Client: The target is the bacterial PTS ascorbate transporter subunit IIB: MKILTVCGLGMGSSLILKMNVEAVLKQHGIQASVEHMDVSSAASANADVVITNAELVDNLKHLSCPVVVVNNYIDNAEITAALTQAKILPAGEPS

The starting antibody Fv, numbered sequentially along each chain, is: VH: DVQLQESGPGLVKPSQSLSLTCSVTGYSMSSNHVWSWIRQFPGNKLEWMGYINFFGGTYFNPSLKSRFSITRDTSKNQFFLKLNSVTTEDTATYYCTRDDNTIQAPAFWGQGTSVTVSS VL: DIQLTQTTSSLSASLGDRVTISCRASQDVSEYLNWYQQKPDGTVKLLIYYISNLLSGVPSRFTASGSGRDYSLAISNLEQEDIATYFCQQDDGYYETFGGGTKLEIK

Consultant: Every structure and change in binding here is a computed prediction, not a measurement.

Client: How does a candidate with heavy N101→Q in CDR-H3 fare?

Consultant: It scores level with the parent sequence, our running best, which stays unchanged. The longer amide keeps the backbone hydrogen bonds to target C65 and V67 and reaches K61 and L63. Losses elsewhere, including light E96's salt bridge to target K87, may cancel that gain.

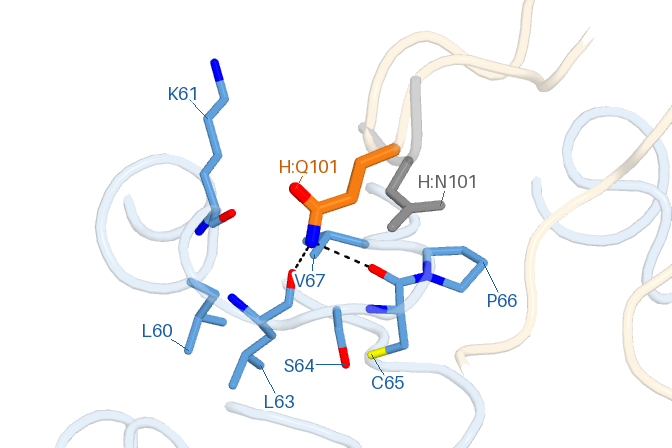
Heavy N101→Q near target K61, L63, C65 and V67, with the old side chain gray, the new orange and target residues blue. Dashes in these pictures mark polar contacts in a single prediction; the text counts only contacts that most of the models share.

Client: What about light Y94→I in CDR-L3?

Consultant: Predicted binding hardly changes, so tyrosine stays. Its ring rests against target A91, which isoleucine only grazes, suggesting that this contact contributes little.

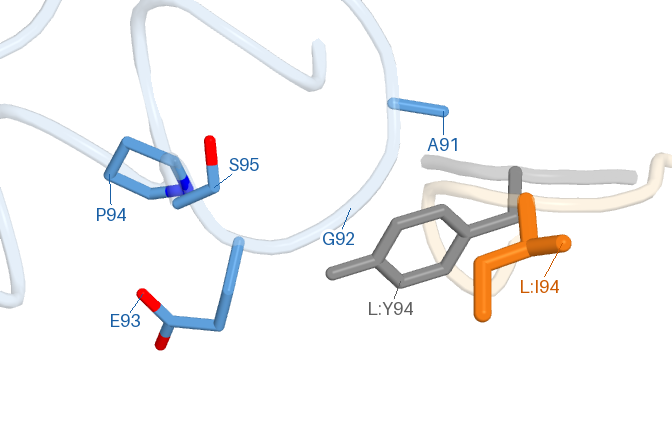
Light Y94→I beside target A91 through S95.

Client: And heavy Q104→H in CDR-H3?

Consultant: This candidate is predicted to bind far more tightly and becomes the parent sequence. Histidine preserves glutamine's hydrogen bond to the target V67 backbone and its contact with A86. It also lies against target P66 and Q85, while its backbone bonds to Q85 and K87. A compact polar ring seems to combine packing with hydrogen bonding here.

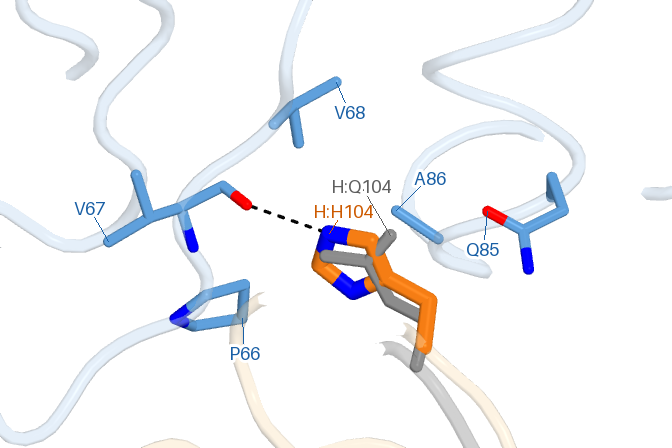
Heavy Q104→H among target P66, V67, Q85 and A86.

Client: What does light Y50→M in CDR-L2 do?

Consultant: It scores far below the parent sequence. Tyrosine only brushes target Q85, and methionine has no lasting contact. The pose shifts, and heavy N32 loses hydrogen bonds to target D48 and S64, so the damage may be indirect.

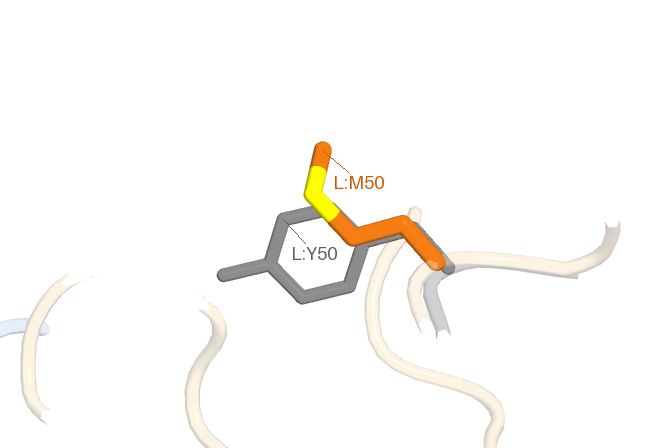
Light Y50→M, with the old binder laid onto the new pose and no target residue close enough to draw.

Client: How about heavy T102→K in CDR-H3?

Consultant: It underperforms in silico. Threonine nestles against target V57, K61 and V67, whereas lysine loses V57. Placing a long, positively charged side chain beside target K61 may also be unfavorable.

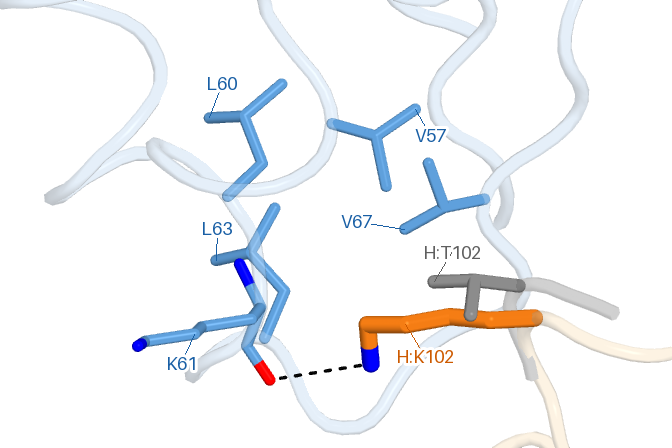
Heavy T102→K near target V57, K61 and V67.

Client: What happens with heavy N101→M?

Consultant: The candidate is predicted to bind far more weakly. Methionine touches target P66 and I88, but the hydrogen bonds to C65 and V67 disappear. Since glutamine keeps those bonds and is tolerated, an amide probably helps hold this loop along the target backbone.

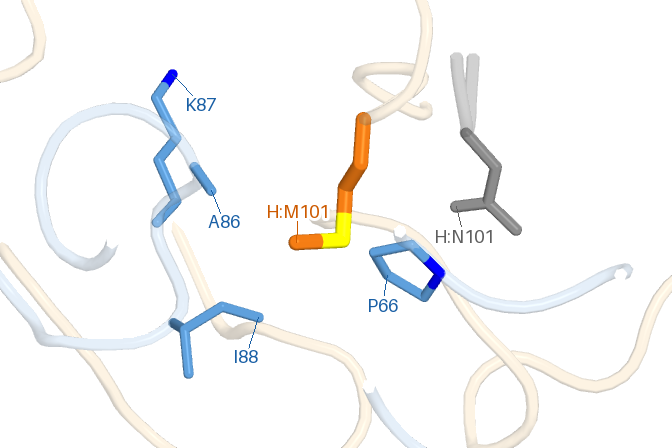
Heavy N101→M near target P66 and I88, with the old binder laid onto the new pose.

Client: And light Y94→N?

Consultant: It scores about the same, and the swap is set aside. In the current parent sequence, tyrosine lies along target G92, E93 and P94, while asparagine merely skims A91 and G92. Again, the ring appears dispensable.

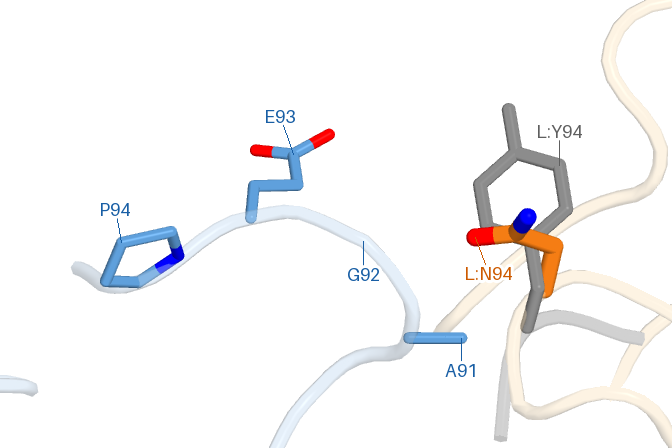
Light Y94→N beside target A91 through P94.

Client: How does light Y50→R compare?

Consultant: It performs on a par with the parent sequence in silico, so tyrosine remains. Like methionine, arginine gives up the faint contact with target Q85 and finds no stable replacement. These local contacts don't explain why only methionine is so costly.

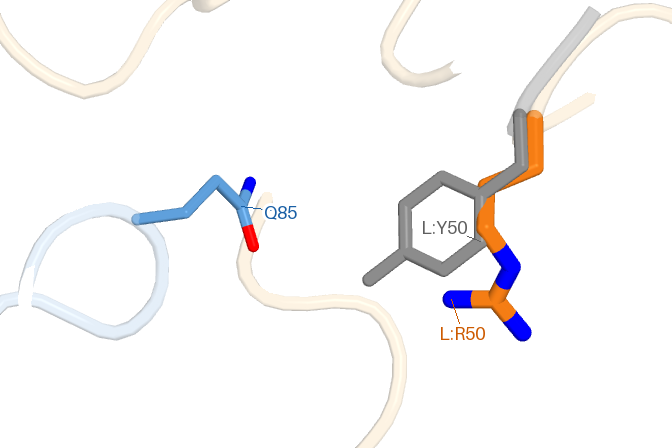
Light Y50→R near target Q85.

Client: What comes of heavy H104→F?

Consultant: It scores below the parent sequence. Phenylalanine presses against target P66, V67, V68, Q85 and A86, but its ring cannot hydrogen bond to the V67 backbone. Histidine's advantage probably lies in offering both a ring and a donor, where glutamine and phenylalanine each offer one.

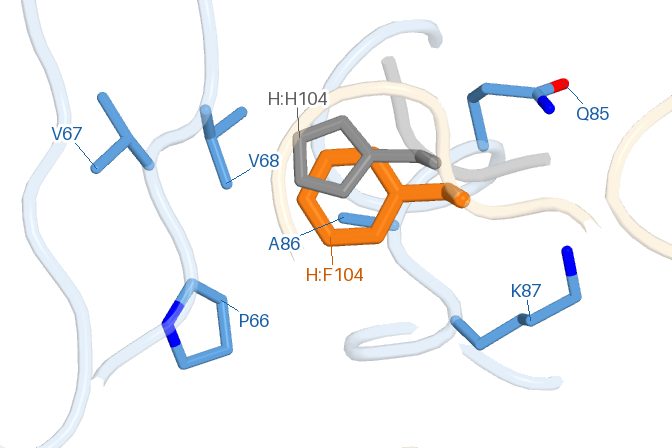
Heavy H104→F among target P66 through V68 and Q85 through K87.

Client: And heavy F55→L in CDR-H2?

Consultant: Modelled binding is essentially unchanged, and phenylalanine stays. Both side chains touch target M1, so a smaller hydrophobic group seems sufficient in this setting.

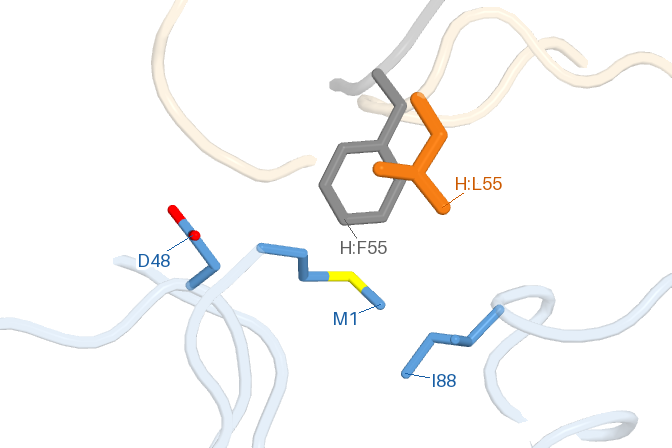
Heavy F55→L near target M1, D48 and I88.

Client: What about light G93→S in CDR-L3?

Consultant: This swap underperforms in silico. Glycine sits at the edge of contact with target T84 and A91, and serine grazes only A91. Neighboring light Y94 also loses target E93. The loop may need glycine's backbone freedom, though the contacts don't settle that.

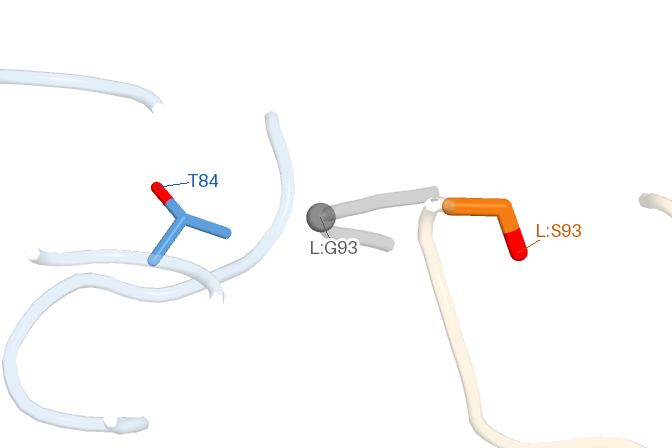
Light G93→S near target T84.

Client: How does light Y32→V in CDR-L1 do?

Consultant: It roughly matches the parent sequence in silico and isn't carried forward. Valine leans on target Q85 as tyrosine does, suggesting that this contact needs no aromatic ring.

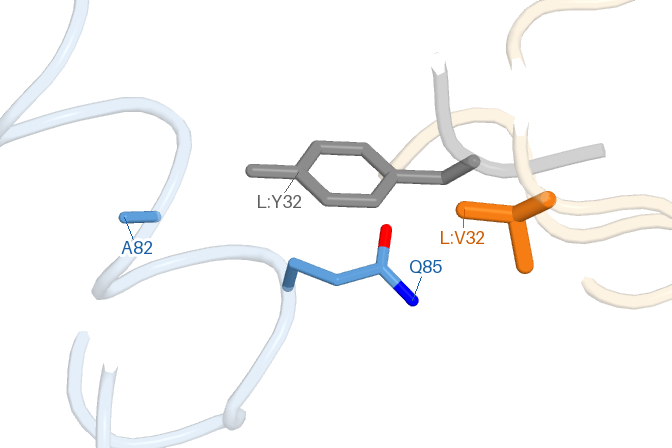
Light Y32→V beside target A82 and Q85.

Client: And heavy V34→M in CDR-H1?

Consultant: Far weaker binding is predicted. Valine sits against target K87, whereas with methionine the antibody cannot be placed reliably. The longer side chain may crowd that lysine, but there are no dependable new contacts to confirm it.

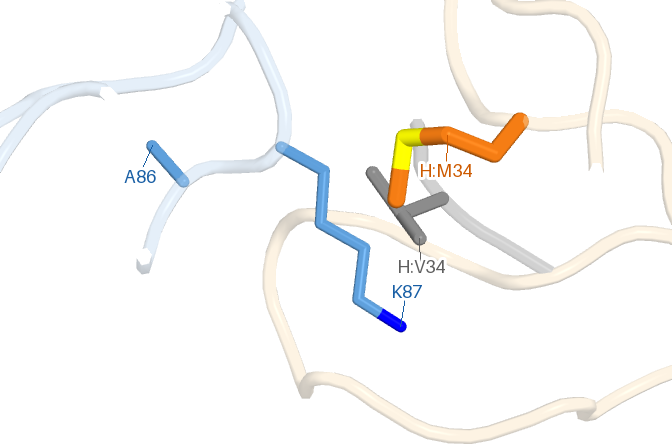
Heavy V34→M near target A86 and K87.

Client: What does light D91→N in CDR-L3 do?

Consultant: It scores above the parent sequence and is carried forward. Aspartate contacts target Q85 and forms a salt bridge with K87, while neutral asparagine scarcely reaches either. Elsewhere, heavy F54 gains contact with target M1, and heavy Y59 with target P90. Losing a salt bridge doesn't itself explain a gain, but this charge may cost more to bury than it repays.

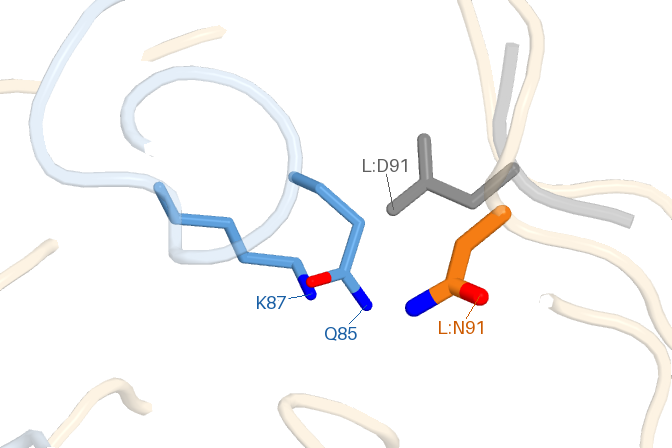
Light D91→N beside target Q85 and K87.

Client: How about heavy I103→Q in CDR-H3?

Consultant: It is predicted to bind more weakly. Isoleucine's backbone hydrogen bonds to target Q85, and glutamine retains only a glancing contact. Because that bond uses the main chain, the branched side chain may help by shaping the loop.

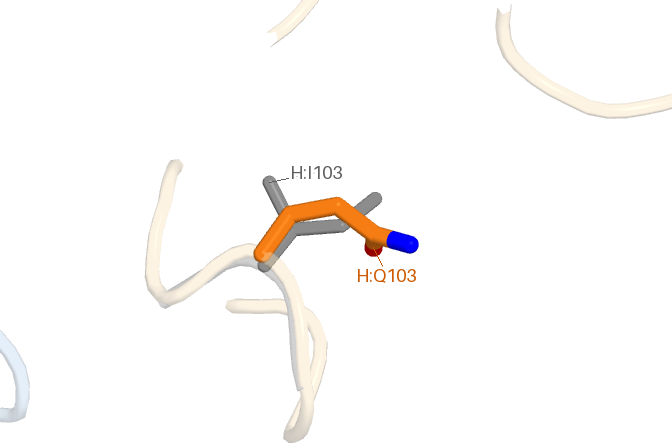
Heavy I103→Q, with no target residue close enough to draw.

Client: What happens with heavy F54→P in CDR-H2?

Consultant: The candidate outperforms the parent sequence in silico and replaces it. Phenylalanine covers target M1, D48 and V49, whereas proline meets P66. Heavy Y51 and N53 gain hydrogen bonds to the target backbone at K87 and I88, respectively, although heavy N32 loses its bonds to target D48. Proline's constrained backbone may position the loop more favorably.

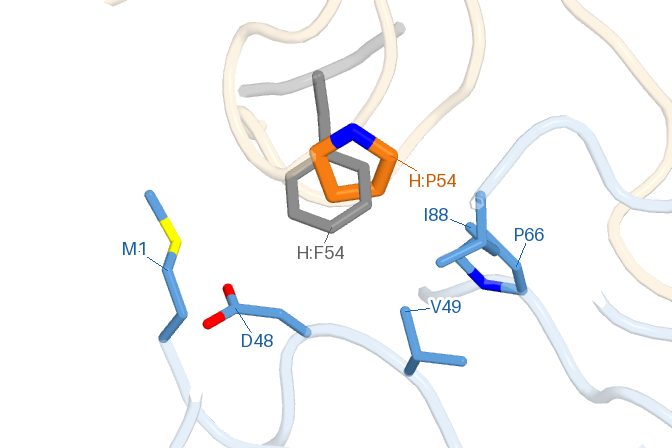
Heavy F54→P among target M1, D48, V49 and P66.

Client: And heavy N53→S, in the same loop?

Consultant: It scores below the parent sequence. Asparagine hydrogen bonds to the backbone of target K87 and I88, which serine hardly reaches, and heavy Y51 loses its bond to target K87 too. Serine is probably too short to bridge the gap.

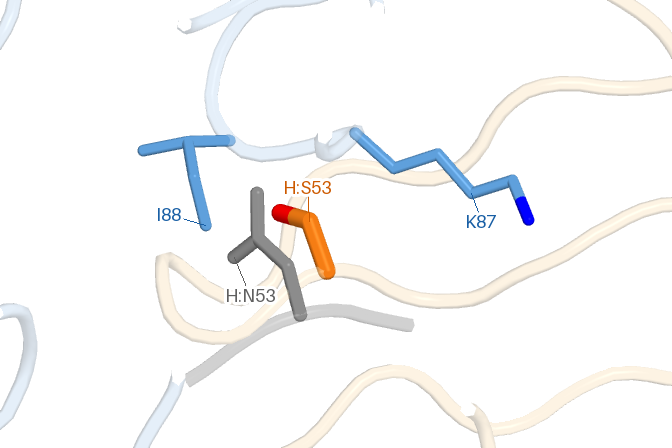
Heavy N53→S beside target K87 and I88.

Client: Which candidate is best overall?

Consultant: The one carrying heavy F54→P/heavy Q104→H/light D91→N is predicted to bind far more tightly than the start, with a confidently modelled interface. Its sequence is: VH: DVQLQESGPGLVKPSQSLSLTCSVTGYSMSSNHVWSWIRQFPGNKLEWMGYINPFGGTYFNPSLKSRFSITRDTSKNQFFLKLNSVTTEDTATYYCTRDDNTIHAPAFWGQGTSVTVSS VL: DIQLTQTTSSLSASLGDRVTISCRASQDVSEYLNWYQQKPDGTVKLLIYYISNLLSGVPSRFTASGSGRDYSLAISNLEQEDIATYFCQQNDGYYETFGGGTKLEIK

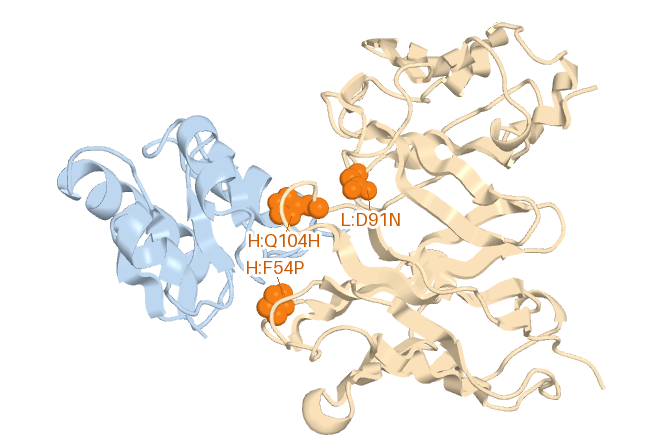
The final complex, with the target pale blue, the binder pale orange and side chains that differ from the start as orange spheres.

Client: What does this target want from a binder?

Consultant: The predictions favor polar side chains that reach its exposed backbone. Along target C65 to V67, that means an amide at heavy 101 and histidine at heavy 104, with threonine preferred over lysine at heavy 102. At target K87 and I88, it means heavy N53 and Y51, apparently helped by proline at heavy 54.

In the final model, target K87 also rests against compact heavy V34 and pairs with heavy D99 and light E96, while neutral asparagine is preferred at light 91. Heavy F55 covers a largely hydrophobic patch including target M1, I3, I30, V49 and I88, though its tolerance of leucine applies to an earlier parent sequence. Light 32 and 94 appear more forgiving.

The predictions argue against removing side-chain hydrogen bond donors at heavy 101 or 104, shortening heavy N53, or putting methionine at heavy 34 or light 50. They also favor keeping light G93 and heavy I103, which may matter for loop shape despite little direct contact.